Biochemist: The target is gas vesicle protein K from the Terrabacteria group: MKVSKIKEEAIVSRRLVVLLDELSQELQNTVELLAQLKVKGLTQEQVELILGELSAAISHLHEHTDGLDELIMDEINRFQ

The starting nanobody, numbered sequentially, is: EVQLVESGGGLVQPGGSLRLSCTASGMIPDTNVMGWYRQAPGNQRELAATINSRVSPIYADSVKGRFTISRDKNTVYLQMNSLKPEDTAVYYCHLLLVYSLLLDEDYWGQGTQVTVSS

Computed backbone of the complex, before any changes:
């Protein structure tokens, strides 16, 4: 017996959806780099390479999150 | 329970190729690393290659340019080209599950023999 429908979703602007999707992809990339550090048997050179990639990923996250909280607040204000 | 099933080993002449495969089954979280380690007689087990889902694979220097790791969901492959006698070893599939930065778990296959000899 099917009892419920999914509640109809409020529409988030396409621009914000795109920005949040890009952030999600950068976050997933960063989490994978963190998991690489737990791989057994890495050489010091391999650890250094992973850390370099992680540093770049952190810089990308800083860039992607800059002002994003304000854009989210702007979106919330559009519903008022 | 998580299980790993390996295949693809064998005997090959120097310069030849082999392709290893390994399938992980069970409840496998999204954050995981798959790969291959190898152990030659008298040596410690060493990393050959690992792969996640998004970031670049890691290769041991001794296999770079000759081995290619690839992945399709929970199946990992190791294409081994230009094989040398030094590549003779038991190759073990490895799955690393990372639940948090402080909690991880790993699983090993039973190993598959690769022998490179005339």
């Amino acid at each position: 017996m099917k009892v419920s429908k999914i509640k109809e979703e409020a529409i988030v602007s396409r621009r914000l959806v795109v920005l949040l999707d890009e952030l999600s992809q950068e976050l997933q990339n960063t989490v994978e780099l963190l998991a690489q550090l737990k791989v057994k048997g890495l050489t010091q050179e391999q650890v250094e390479l992973i850390l370099g990639e992680l540093s770049a990923a952190i810089s990308h996250l800083h860039e992607h999150t800059d002002g994003l909280d304000e854009l989210i607040m702007d979106e919330i204000n559009r519903f008022q | 329970e998580v299980q790993l099933v390996e295949s693809g080993g064998g005997l090959v002449q120097p310069g030849g190729s082999l392709r290893l495969s390994c399938t992980a089954s069970g409840m496998i979280p999204d954050t995981n690393v798959m790969g291959w380690y190898r152990q030659a007689p008298g040596n410690q087990r060493e990393l050959a290659a690992t792969i996640n889902s998004r970031v670049s694979p890691i290769y041991a220097d001794s296999v770079k340019g000759r081995f290619t790791i690839s992945r399709d969901k929970n199946t990992v492959y190791l294409q081994m080209n230009s094989l040398k006698p030094e590549d003779t070893a038991v190759y073990y599939c490895h799955l690393l599950l990372v639940y948090s930065l402080l909690l991880d778990e790993d699983y090993w296959g039973q190993g598959t023999q690769v022998t490179v000899s005339s």

Structural biologist: All structures and binding outcomes here are computed predictions, not measurements.

Biochemist: Does the nanobody lose affinity with V to A at position 33, L to I at 101 and D to N at 106?

Structural biologist: Yes, predicted affinity falls below that of the template, our best design so far. In the template, V33 packs against target A35 and V39, L101 meets target L34 and K38, and D106 salt-bridges target K40. The mutant has no reliable pose, so its contacts are unknown.

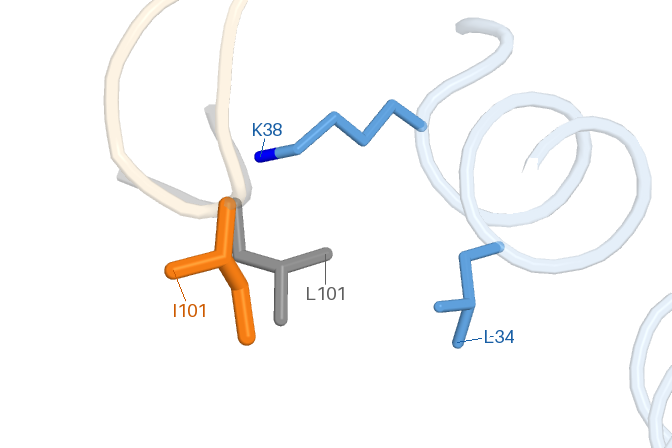
L to I at 101 near target L34 and K38, with the old side chain gray, the new orange and target residues blue. Dashes in these pictures mark polar contacts in a single prediction; some don't hold up in repeat predictions, and the text doesn't count them.

Biochemist: Do S to N at 53, L to D at 96 and D to W at 104 strengthen or weaken binding?

Structural biologist: They are predicted to weaken it. S53 hydrogen-bonds target E32, L96 rests on target K38 and V39, and D104 salt-bridges that same lysine. With the mutant's placement uncertain, any substitution could be responsible.

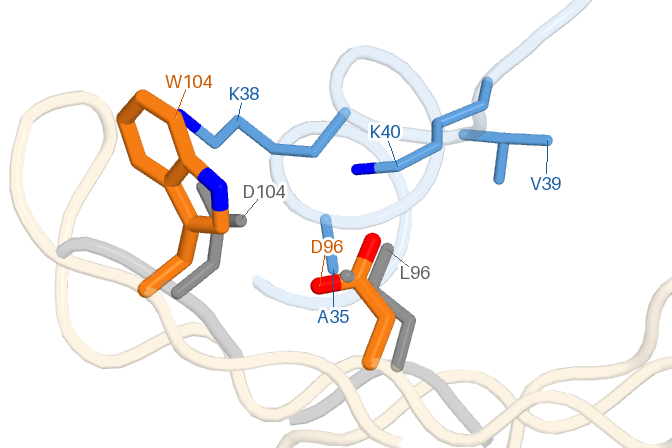
L to D at 96 and D to W at 104, with target A35, K38, V39 and K40.

Biochemist: Would V to A at 33, R to K at 54 and D to N at 104 make a stronger or weaker candidate?

Structural biologist: Much weaker, the prediction suggests, with no dependable pose. R54 hydrogen-bonds target Q28, which lysine may do less well, while the other substitutions trim a hydrophobic contact and remove a charge.

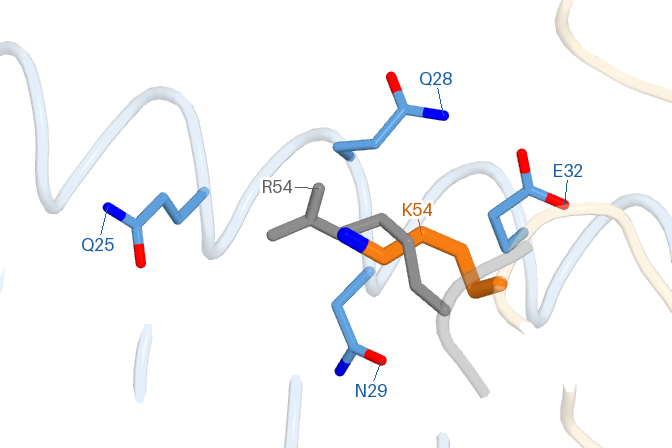
R to K at 54, with target Q25, Q28, N29 and E32.

Biochemist: Explain whether D to S at 104 alone gains or loses affinity.

Structural biologist: It loses predicted affinity. The pose is unresolved, but neutral serine cannot form the salt bridge to target K38, which probably explains the loss.

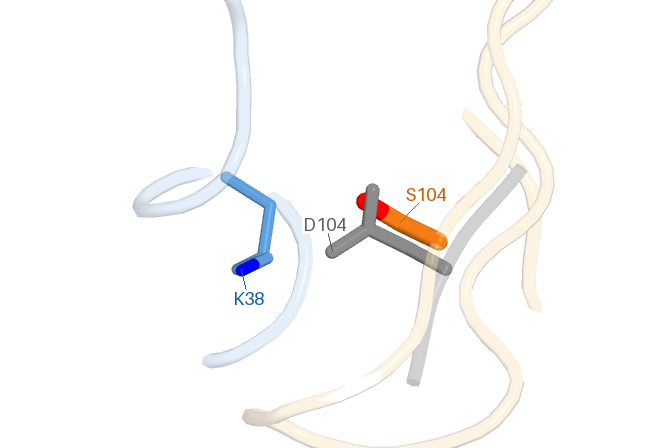
D to S at 104, with target K38.

Biochemist: How does the mutant with V to H at 55, L to V at 101 and D to Q at 104 compare with the template?

Structural biologist: Its modelled binding falls short, and it lacks a clear pose. V55 lies against target E32, L33 and Q36, where histidine may fit poorly, but position 104 also loses its charge.

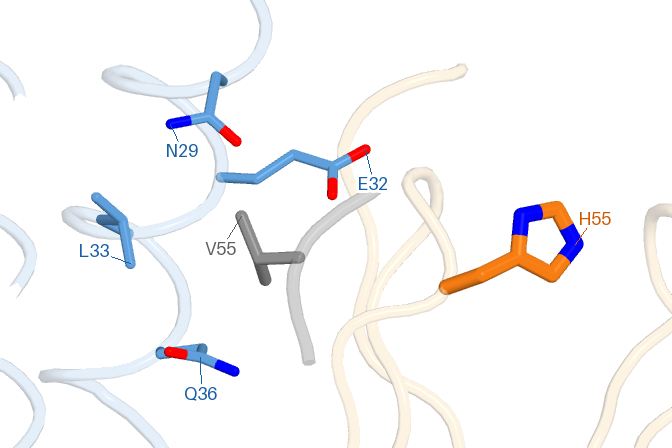
V to H at 55, laid onto the template's pose, with target N29, E32, L33 and Q36.

Biochemist: Evaluate Y to L at 59, S to T at 100 and D to A at 104.

Structural biologist: Computed affinity decreases. Y59 bonds to target Q46 through its backbone, which leucine retains, and S100 has no steady contact. I suspect the missing salt bridge at 104, though no trustworthy pose confirms it.

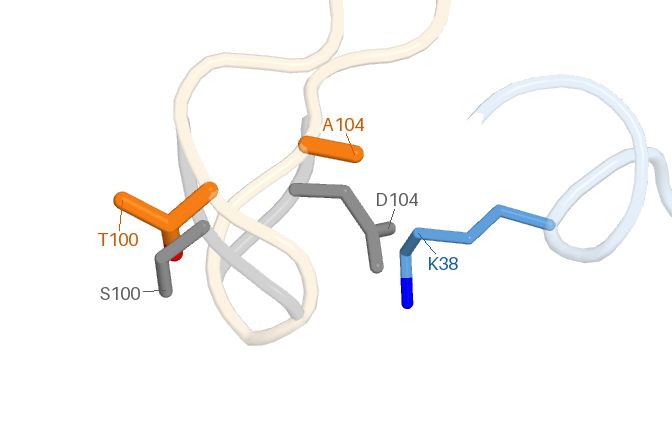
D to A at 104 and S to T at 100, with target K38.

Biochemist: Does V to D at 33 cost affinity?

Structural biologist: Yes, by prediction. The mutant cannot be placed reliably, but putting a charge against nonpolar target A35 and V39 probably means shedding water without compensation.

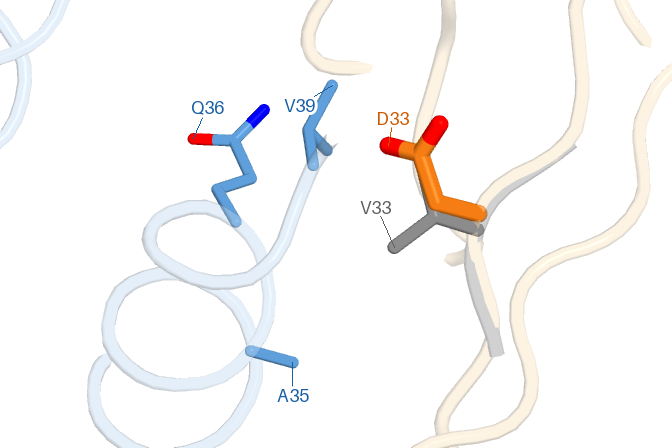
V to D at 33, with target A35, Q36 and V39.

Biochemist: Do V to Y at 55, I to Q at 58 and D to M at 104 strengthen or weaken binding?

Structural biologist: They are predicted to weaken it greatly. I58 packs against target Q36, L42, Q46 and I50. Added polarity there, bulk at 55 or lost charge at 104 could each matter, and the pose is too uncertain to say.

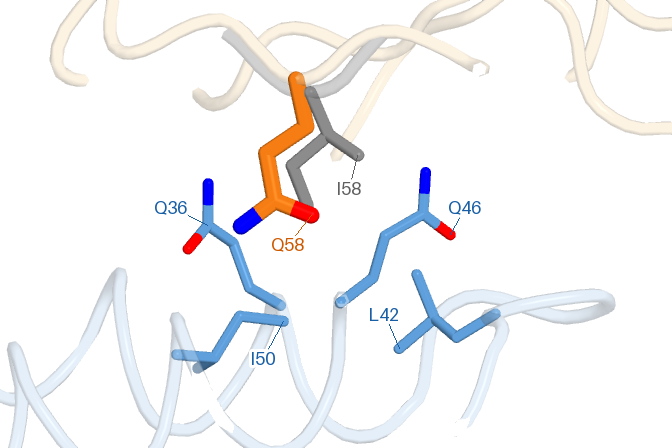
I to Q at 58, laid onto the template's pose, with target Q36, L42, Q46 and I50.

Biochemist: Would V to Q at 98 make a stronger or weaker candidate?

Structural biologist: Far weaker, as modelled. V98, in CDR3, sits against target A35 and K38. No credible pose emerges, but a flexible amide may substitute poorly for hydrophobic packing.

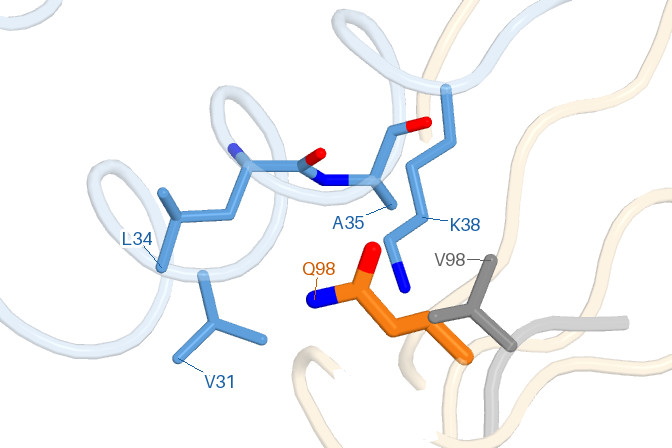
V to Q at 98, with target V31, L34, A35 and K38.

Biochemist: Explain whether T to A at 31 with V to D at 33 gains or loses affinity.

Structural biologist: It loses predicted affinity and has no settled pose. T31 only grazes target V31 and A35. Aspartate at 33 is unfavorable alone, so alanine's effect is unclear.

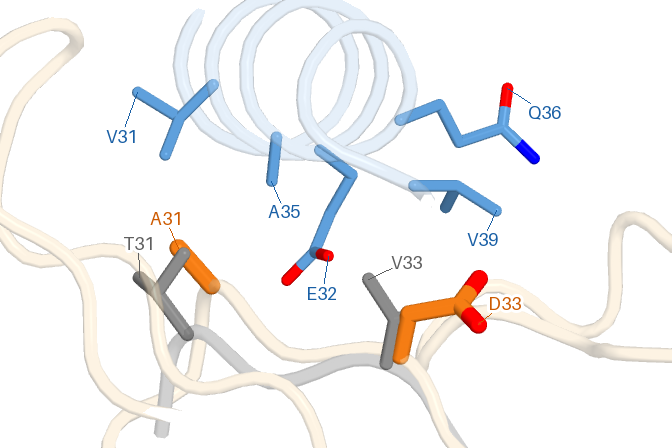
V to D at 33 and T to A at 31, with target V31, E32, A35, Q36 and V39.

Biochemist: How does N to D at 52 compare with the template?

Structural biologist: It falls short in predicted affinity. N52, in CDR2, packs on target E32 and hydrogen-bonds its backbone. The new geometry is uncertain, but aspartate would plausibly repel that glutamate.

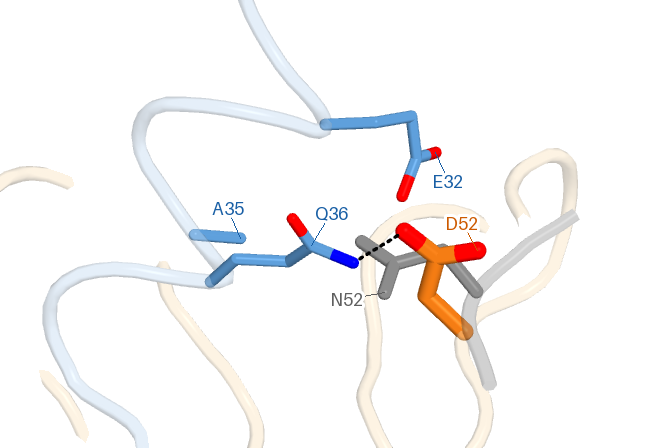
N to D at 52, with target E32, A35 and Q36.

Biochemist: Evaluate S to W at 56, L to F at 96 and L to F at 101.

Structural biologist: Expected affinity decreases. S56 makes a backbone hydrogen bond to target Q36, and both leucines contact the target helix. A new ring may crowd the interface, but without a firm pose I cannot say which.

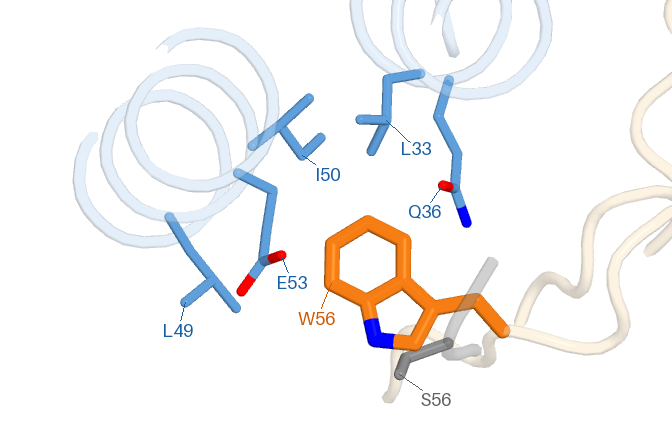
S to W at 56, with target L33, Q36, L49, I50 and E53.

Biochemist: Does the mutant with V to I at 33, I to L at 58 and V to Y at 98 lose affinity?

Structural biologist: No, it gains predicted affinity and becomes the template. I33 adds target Q36 to its contacts, and Y98 spreads across target V31, L34, A35 and K38. L58 keeps only target Q36, and N52 stops packing on target E32. Broader packing at 33 and 98 may outweigh those losses, though no substitution is isolated.

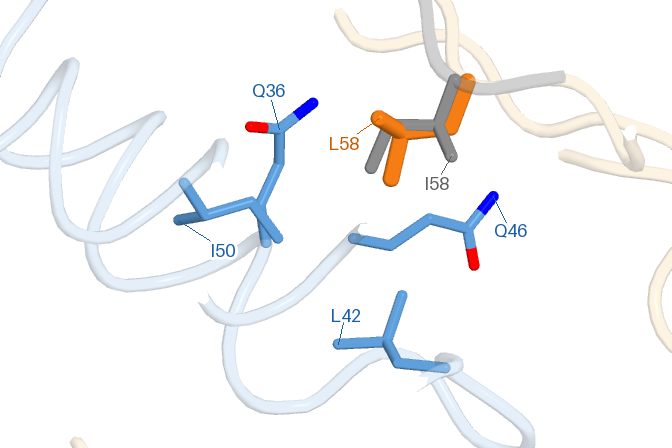
I to L at 58, with target Q36, L42, Q46 and I50.

Biochemist: Do L to F at 101 and D to Q at 106 strengthen or weaken binding?

Structural biologist: They are predicted to strengthen it, and both carry forward. F101 keeps the backbone bond to target K38 and extends packing from target L34 to L37 and K38. Q106 rests against target K40 without the salt bridge. Either could contribute, and F101's earlier appearance in a weaker mutant suggests context matters.

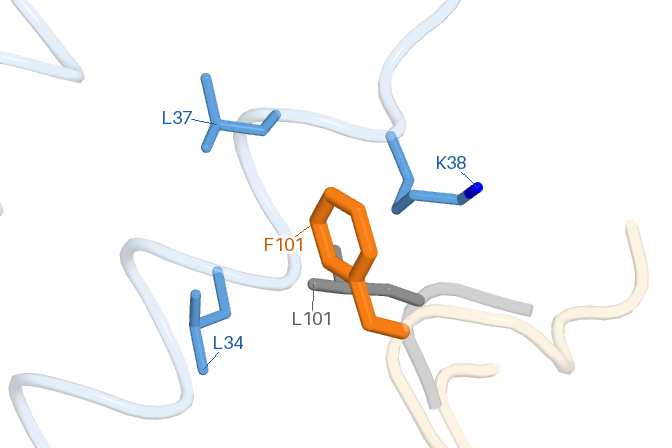
L to F at 101, with target L34, L37 and K38.

Biochemist: Would Y to A at 98 make a stronger or weaker candidate?

Structural biologist: Far weaker, according to the prediction. Alanine reaches only target A35, and binder T31 stops packing on target V31. The ring's coverage of this largely nonpolar helix face appears important.

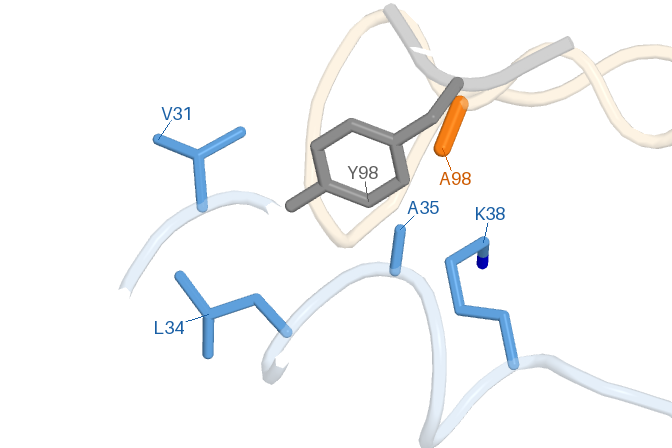
Y to A at 98, with target V31, L34, A35 and K38.

Biochemist: Explain whether T to S at 31 gains or loses affinity.

Structural biologist: It loses computed affinity. In this template T31 packs against target V31, which serine merely brushes, probably because it lacks threonine's methyl group.

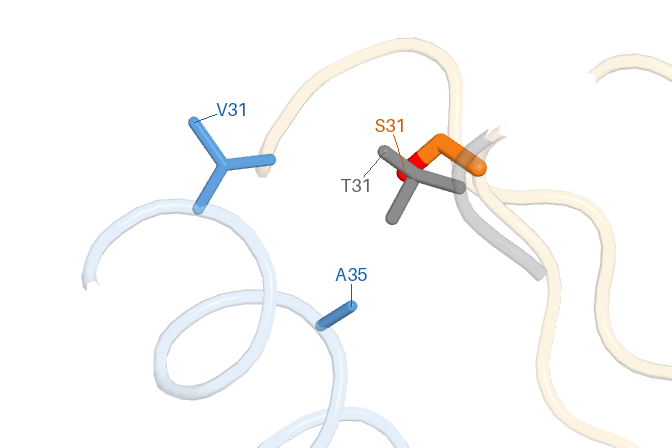
T to S at 31, with target V31 and A35.

Biochemist: How does N to L at 52 compare with the template?

Structural biologist: It outperforms it in predicted affinity and is kept. Leucine gives up the hydrogen bond to target E32's backbone but packs against target E32 and Q36, while I33 loses its Q36 contact. Uncharged packing seems to suit this spot, consistent with the aspartate result.

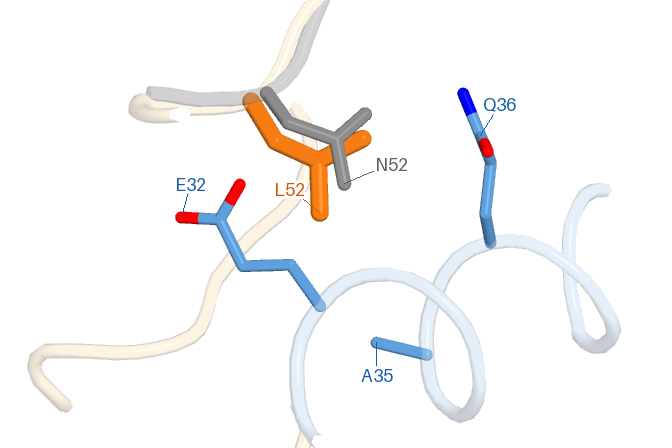
N to L at 52, with target E32, A35 and Q36.

Biochemist: Which design is best overall?

Structural biologist: That mutant, carrying I33, L52, L58, Y98, F101 and Q106. It is predicted to bind far better than the start, with moderate confidence in its interface: EVQLVESGGGLVQPGGSLRLSCTASGMIPDTNIMGWYRQAPGNQRELAATILSRVSPLYADSVKGRFTISRDKNTVYLQMNSLKPEDTAVYYCHLLLYYSFLLDEQYWGQGTQVTVSS

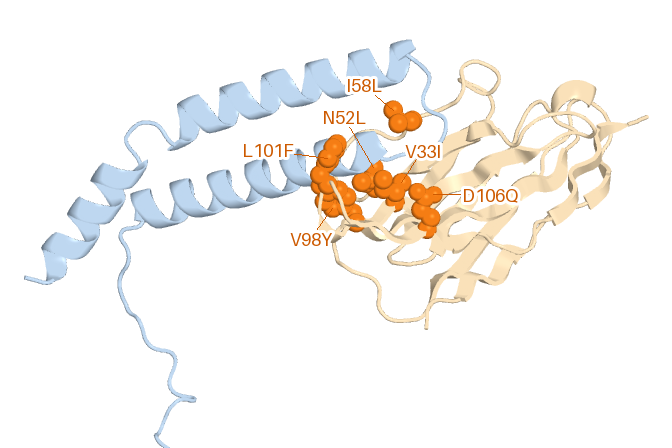
The final complex, with the target pale blue, the binder pale orange and side chains differing from the start as orange spheres.

Biochemist: What does this target want from a binder?

Structural biologist: The predictions favor hydrophobic coverage of target V31, L34, A35, L37 and V39. On the binder, that means an aromatic ring at 98, threonine's methyl at 31 and, with less direct evidence, isoleucine at 33 and phenylalanine at 101. Leucine at 52 packs beside target E32, which binder residues 53 to 55 hold with hydrogen bonds. Aspartate at 104 is worth keeping for target K38, whereas the salt bridge from 106 appears dispensable. The predictions disfavor aspartate at 33 or 52, alanine or glutamine at 98, and serine at 31 or 104.